# A two-helix minibinder against COMM domain-containing protein 4

A tryptophan on a helix near the N-terminus marks one edge of the site on COMM domain-containing protein 4 from Aphidomorpha. The binder is a 63-residue pair of helices lying against this largely helical surface. All structures and binding effects described here are computed, not measured.

Target sequence: MKFKFCGGGDCPEWLLVQINALSRMTSIKMKLLAQCTVNSLLGEPFNFEKAKELMADAKLDVENCKACVAAITYILKNAACHAVSQNYLSNELQQIGLPREHASALCRVYLDNLSQITKVLKNESLQIGRLNDVDISKGNCGEYLIKLNYNNTSKIMEENQFTLTKEQIQLLIAEFNDVSNQMNELAQECKE

Starting binder, the first reference: SLEDFSKEQLKILYELIHEQVLKLLELIAENDISDEEFEKIIEIINKADEVMRKISEVYYRKN

Computed backbone of the complex, before any changes:
Amino acid sequence: MKFKFCGGGDCPEWLLVQINALSRMTSIKMKLLAQCTVNSLLGEPFNFEKAKELMADAKLDVENCKACVAAITYILKNAACHAVSQNYLSNELQQIGLPREHASALCRVYLDNLSQITKVLKNESLQIGRLNDVDISKGNCGEYLIKLNYNNTSKIMEENQFTLTKEQIQLLIAEFNDVSNQMNELAQECKE
Amino acid sequence: SLEDFSKEQLKILYELIHEQVLKLLELIAENDISDEEFEKIIEIINKADEVMRKISEVYYRKN
């Protein structure tokens, strides 16, 4: 089943698991958790004390609060990135199993904060489809050949190729240095 | 400079970063991470969002 808030793709399995956990909170407590999540996305430190209090009141495992925050982050960022309307988002959340009251509450947080979330993401219109695969190889002259396989908005699979020069790759590395290093370290630590 | 990239290249770079952010969210959801690891991942996501914002600014300035 394809969803607009997933970029026209299937809902990830890990998200479906967390929809069940969110459904066990009251819609009001989930809305408060969603607001904590938005504040963190906007640059504020995450309020662990508040989040754990909300999870404890719902008799949910306190250690699950991070997964619930990740689910809310996914929903809000992807919906904004793909310019999903409040009505479409509410309908799609219900289709993946979120109760109507919860979907409405989350969509209220989405609508109330959309302008700020959009400023952080800057222009959802850059999303053109769902990326299926990326292949990066080195060319004969030290350039990098990047192949993308993606579904366009008409669900037709496309392959595009382009090259980056060594200088362009170095610019990317300069912009991503902290992100790339932290991603690699965290992936090894949190792994298996 | 990001100004050296074409609009098509900027679009692709934006998509690649966005996909990595989604993988970080999956990492959080599928693993039992510490509060400190969670804060570090959120910081990485926020830095990734800043890079995506810079890419978008250049993209729309180019035409």

## 1. L25E and N46T

Binder L25, on helix 1, nestles among target W14, A70, T73 and Y74, while N46, on helix 2, grazes target S40, L41 and G43. Predicted affinity falls sharply, and the variant has no reliable placement. Burying a carboxylate in a largely nonpolar pocket is a likely cost, though N46T may contribute.

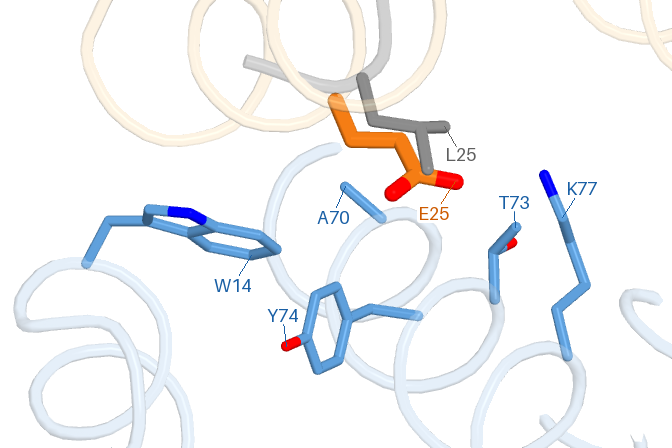
L25E beside target W14, A70, T73 and Y74, with the old side chain gray, the new one orange and target residues blue. These views use one predicted model apiece and draw its polar contacts as dashes; the discussion ignores those that don't recur across predictions.

## 2. L25T and D49M

The same leucine changes along with D49, which forms a salt bridge from helix 2 to target K77 and touches target V120. The variant badly underperforms in silico, with its position uncertain. Threonine probably underfills the pocket, and methionine cannot pair with the lysine.

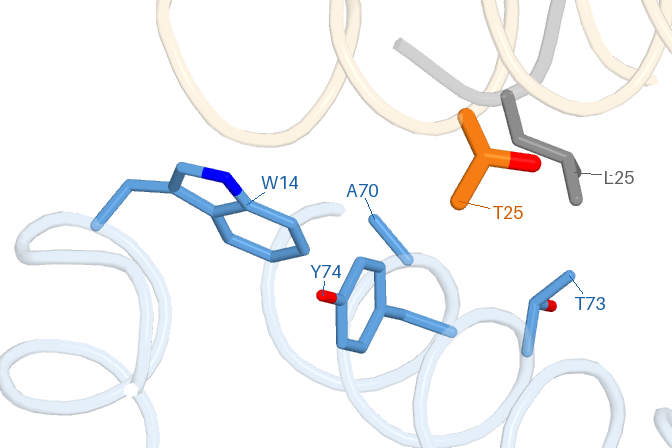
L25T with target W14, A70, T73 and Y74.

## 3. I17W and L25Y

Binder I17 rests against target F176, and L25 occupies the pocket by target W14. The variant is predicted to bind more weakly, in no dependable orientation. Either aromatic replacement could be too bulky for its space.

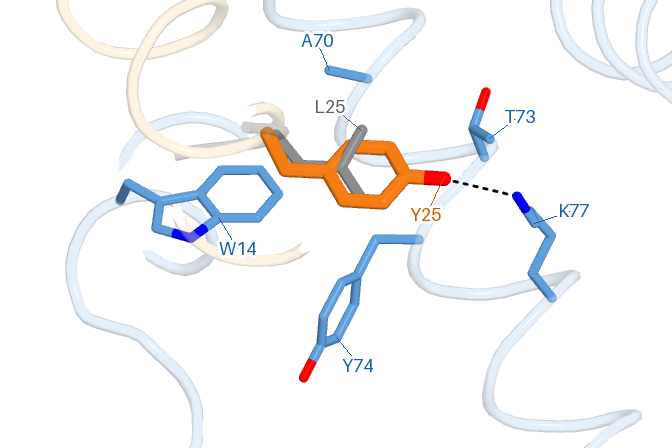
L25Y with target W14, A70, T73, Y74 and K77.

## 4. S1G and E26A

Binder S1 brushes target L171, and E26 leans on target W14. Predicted affinity is essentially unchanged, so the reference stays. Both new residues keep those contacts, although binder Q9 loses its hydrogen bond to target Q168. The tryptophan apparently needs no acid at position 26.

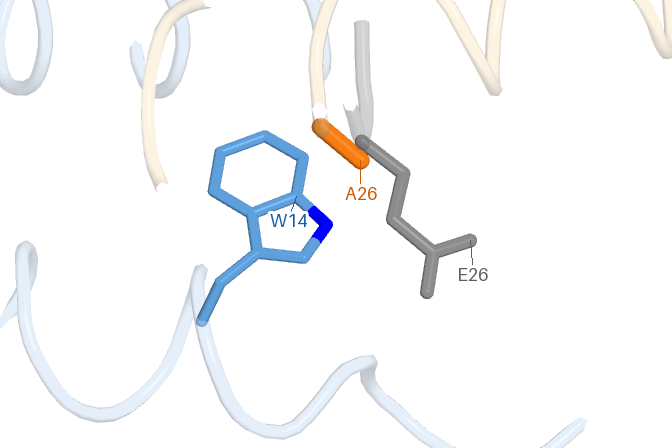
E26A next to target W14.

## 5. N31K and N46F

Binder N31, in the loop between the helices, touches target C190, while N46 sits lightly against target S40, L41 and G43. This variant underperforms in silico and cannot be placed with confidence. A phenyl ring may crowd the target backbone there, but the added lysine could also be responsible.

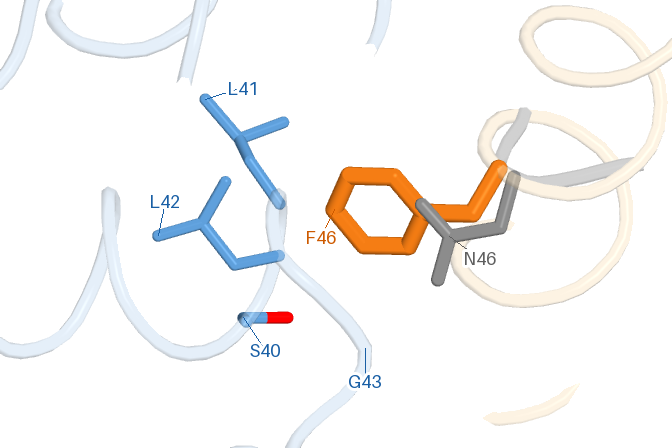
N46F laid onto the reference pose, near target S40, L41, L42 and G43.

## 6. L16V and A29L

On helix 1, L16 meets target V134, and A29 fits against target W14 and A67. The variant is predicted to bind far more weakly, and its arrangement is unresolved. Leucine plausibly overfills the alanine's niche, while valine has less reach and suits helices less well.

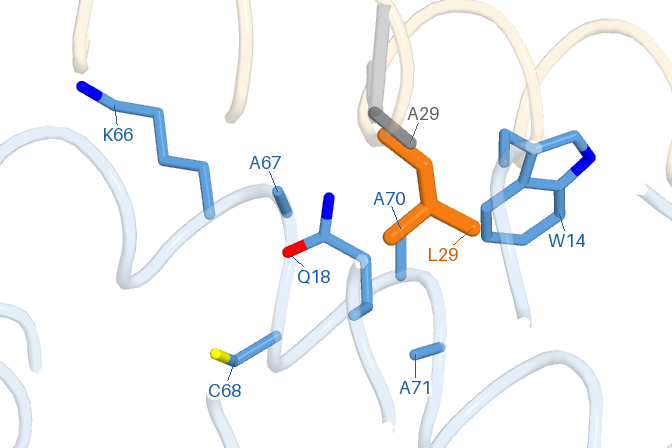
A29L laid onto the reference pose, near target W14, Q18, A67 and A70.

## 7. E30D and S56E

Binder E30 ends helix 1 against target W14, and S56, on helix 2, touches target K122. Predicted affinity falls steeply, leaving no trustworthy model of the complex. The original contacts do not explain so large a loss.

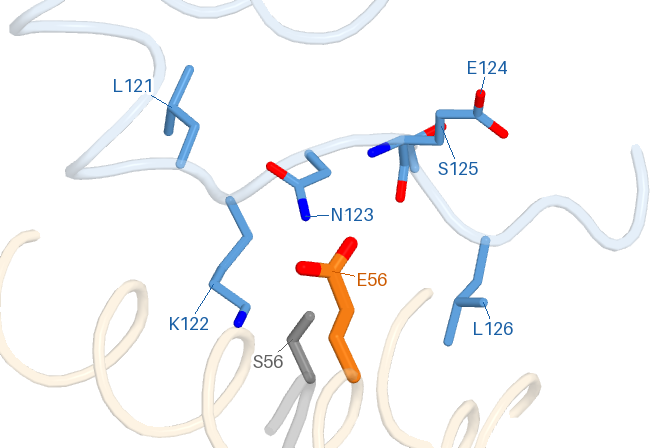
S56E beside the target stretch from L121 to L126.

## 8. L13M and I28F

Binder L13 contacts target L172, and I28 lies against target K66 and A70. The result underperforms heavily in silico, without a settled binding mode. Phenylalanine may be too large to sit against that target helix, though the more flexible methionine could share the blame.

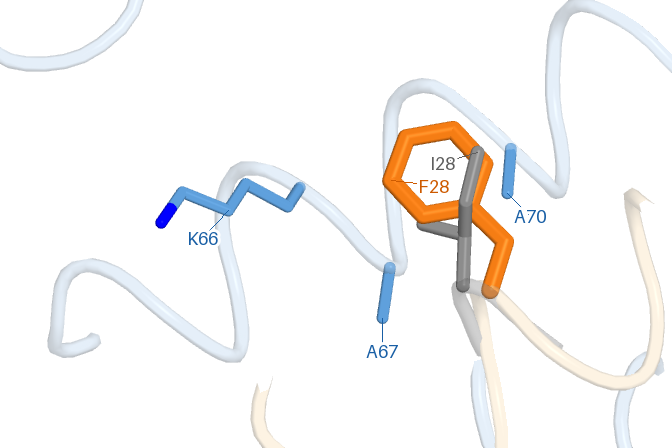
I28F with target K66, A67 and A70.

## 9. Q20F and N46Q

Binder Q20, on helix 1, touches target M183, and N46 only skims target S40, L41 and G43. Predicted affinity rises substantially, and this variant becomes the reference.

F20 keeps the methionine contact, now with a nonpolar ring. Q46 hydrogen-bonds to target S40 and to the backbone of S40 and E44, suggesting that one extra methylene brings the amide within reach. Elsewhere, binder V21 picks up target K77 and binder R53 picks up target V120, while binder L24 leaves M183. The gain belongs to the pair, since neither replacement is tested alone.

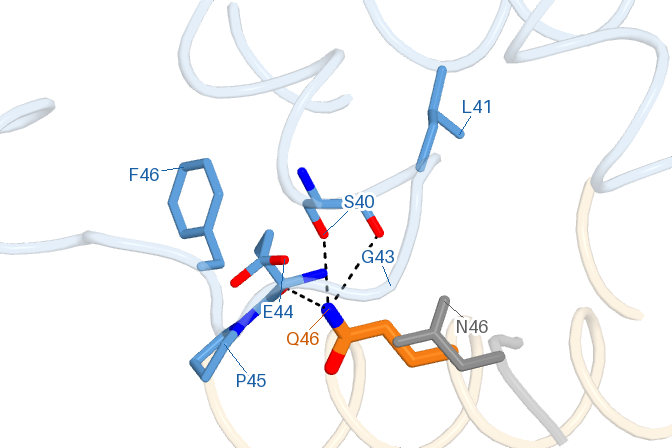
N46Q with target S40, L41, G43 and E44.

## 10. L25Y and I33K

Binder L25 still fills its pocket, and loop residue I33 makes a backbone hydrogen bond to target K66. Against the new reference, the variant is predicted to bind much more weakly and has no credible placement. Tyrosine again may not fit, and the new lysine could be repelled by K66.

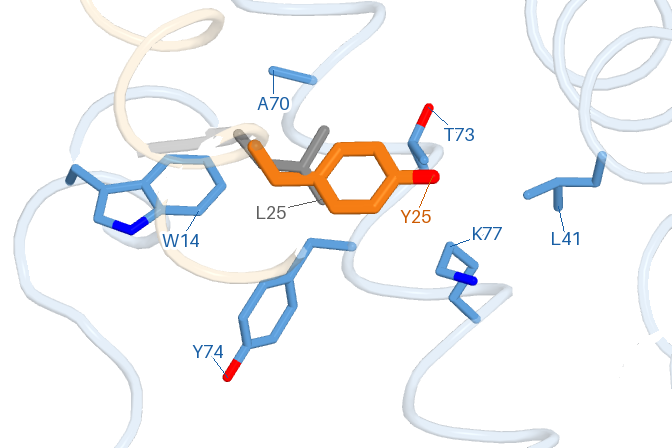
L25Y laid onto the reference pose, among target W14, A70, T73 and Y74.

## 11. L22G and D35L

Binder L22 contacts target Y74 and N78. D35, early in helix 2, touches target F48 and forms salt bridges with target K52 and K66. Predicted affinity falls.

G22 holds no steady contact, and L35 keeps F48 but loses the salt bridges. The binder shifts, and its Y14 gives up a hydrogen bond to the backbone of target L121. Lost charge pairing and a helix loosened by glycine are both plausible causes.

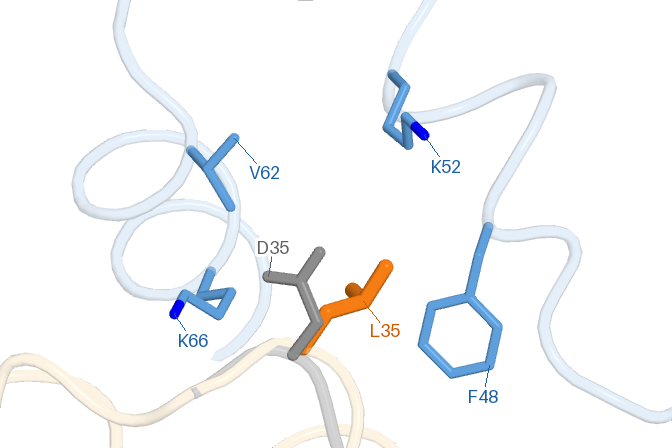
D35L with target F48, K52, V62 and K66.

## 12. L22N and D49N

Binder L22 lies against target Y74 and N78, while D49 pairs with target K77. The variant outperforms the reference in silico and takes its place, carrying both replacements forward.

N22 stays against Y74 and adds a hydrogen bond to N78. N49 gives up the salt bridge and touches target L121, while binder H18 gains a hydrogen bond to K77. Neutral amides seem to suit this partly polar patch, although their separate contributions are unknown.

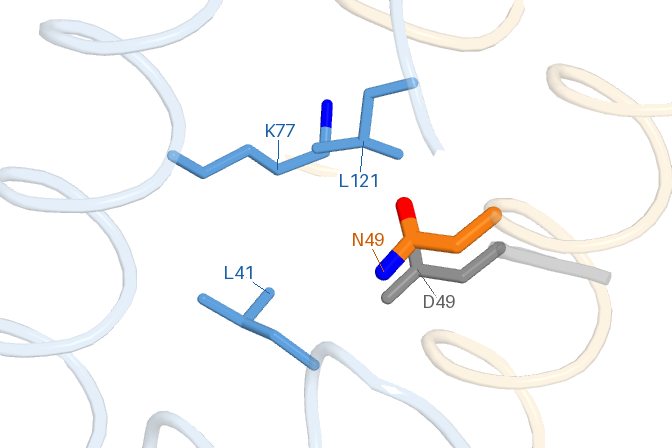
D49N with target L41, K77 and L121.

## 13. E19V and L25K

Binder E19 makes marginal contact with target L131, and L25 remains surrounded by target W14, A70, T73 and Y74. Predicted affinity falls a long way, and the binder's position becomes uncertain. Burying lysine's charge is the likelier cause, consistent with a pocket that prefers a medium-sized nonpolar side chain.

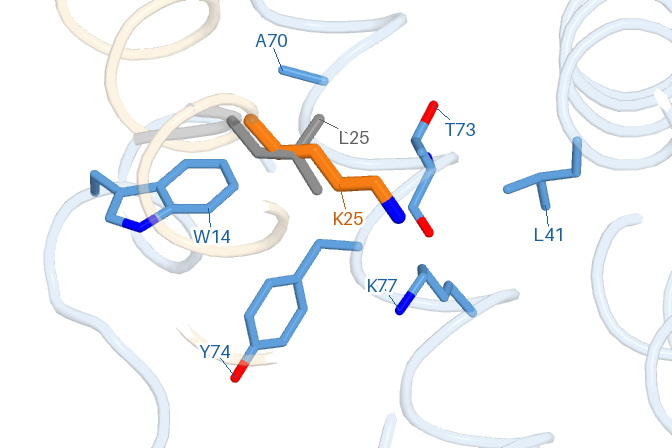
L25K laid onto the reference pose, among target W14, A70, T73 and Y74.

## 14. I12V and I28A

Binder I12 sits on target strand residues L148 and F162, and I28 on target K66 and A70. The variant is predicted to bind more weakly.

V12 retains both partners and adds target I146, whereas A28 hardly reaches its own. Binder E30 also loses target W14, and binder I41 loses target L186. This points tentatively to the smaller side chain at 28 loosening the loop end of the binder.

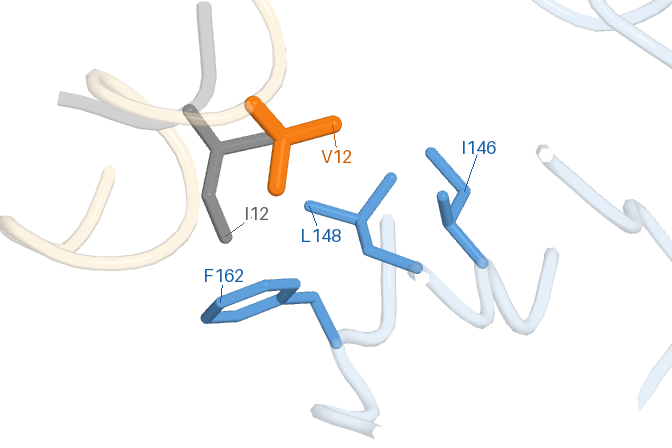
I12V with target I146, L148 and F162.

## 15. E8N and D35T

Binder E8 has no consistent target partner, while D35 touches target F48 and bridges to target K52 and K66. The variant underperforms in silico.

N8 likewise makes no steady contact, and T35 keeps only F48. Binder Y60 gains hydrogen bonds to the target backbone, but binder Q9 loses target Q168 and binder F20 loses target M183. As with leucine at 35, the missing negative charge is a likely cause.

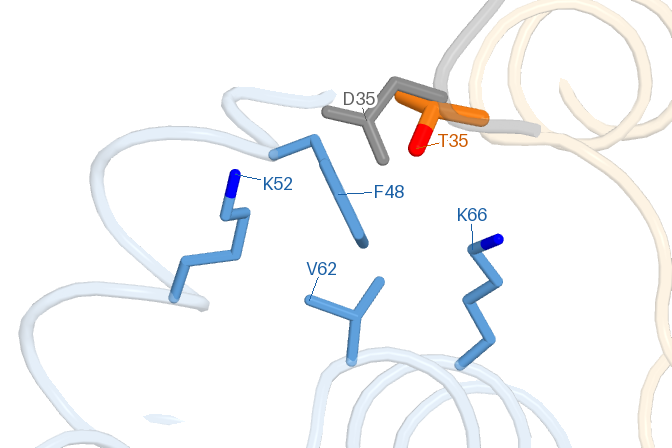
D35T with target F48, K52, V62 and K66.

## What the target wants from a binder

The best design is variant 12, carrying Q20F, L22N, N46Q and D49N. It is predicted to bind far more tightly than the start, with a confidently modelled interface.

Final sequence: SLEDFSKEQLKILYELIHEFVNKLLELIAENDISDEEFEKIIEIIQKANEVMRKISEVYYRKN

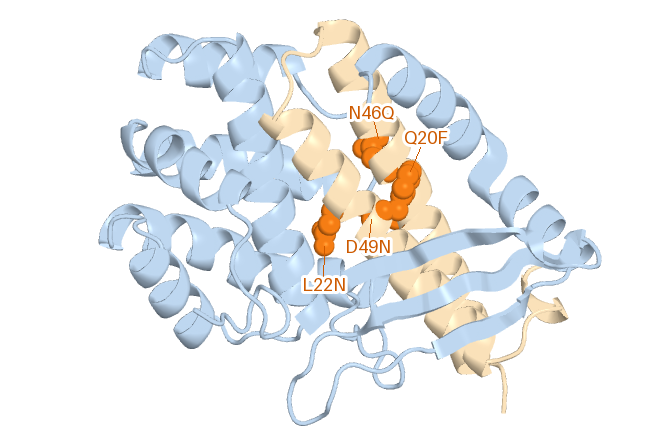
The final complex, with the target pale blue, the binder pale orange and side chains that differ from the start as orange spheres.

The predictions favor a nonpolar face on binder helix 1: L25 in the pocket by target W14 and Y74, I28 against target A70, a small residue at 29, and F20 against target V179 and M183. Binder I12, L13 and I17 extend this face, while F38 on helix 2 meets target F46, F48 and V69.

At polar positions, they favor an acid at binder 35 for target K52 and K66, glutamine at 46 to reach target S40, and asparagines at 22 and 49, beside target N78 and L121 respectively. Binder positions 1 and 26 appear tolerant.

They argue against charged, smaller polar or aromatic residues at binder 25, against much larger or smaller residues at 28, and against added bulk at 29 or a neutral residue at 35. Because every variant combines two replacements, each single-position preference remains an inference.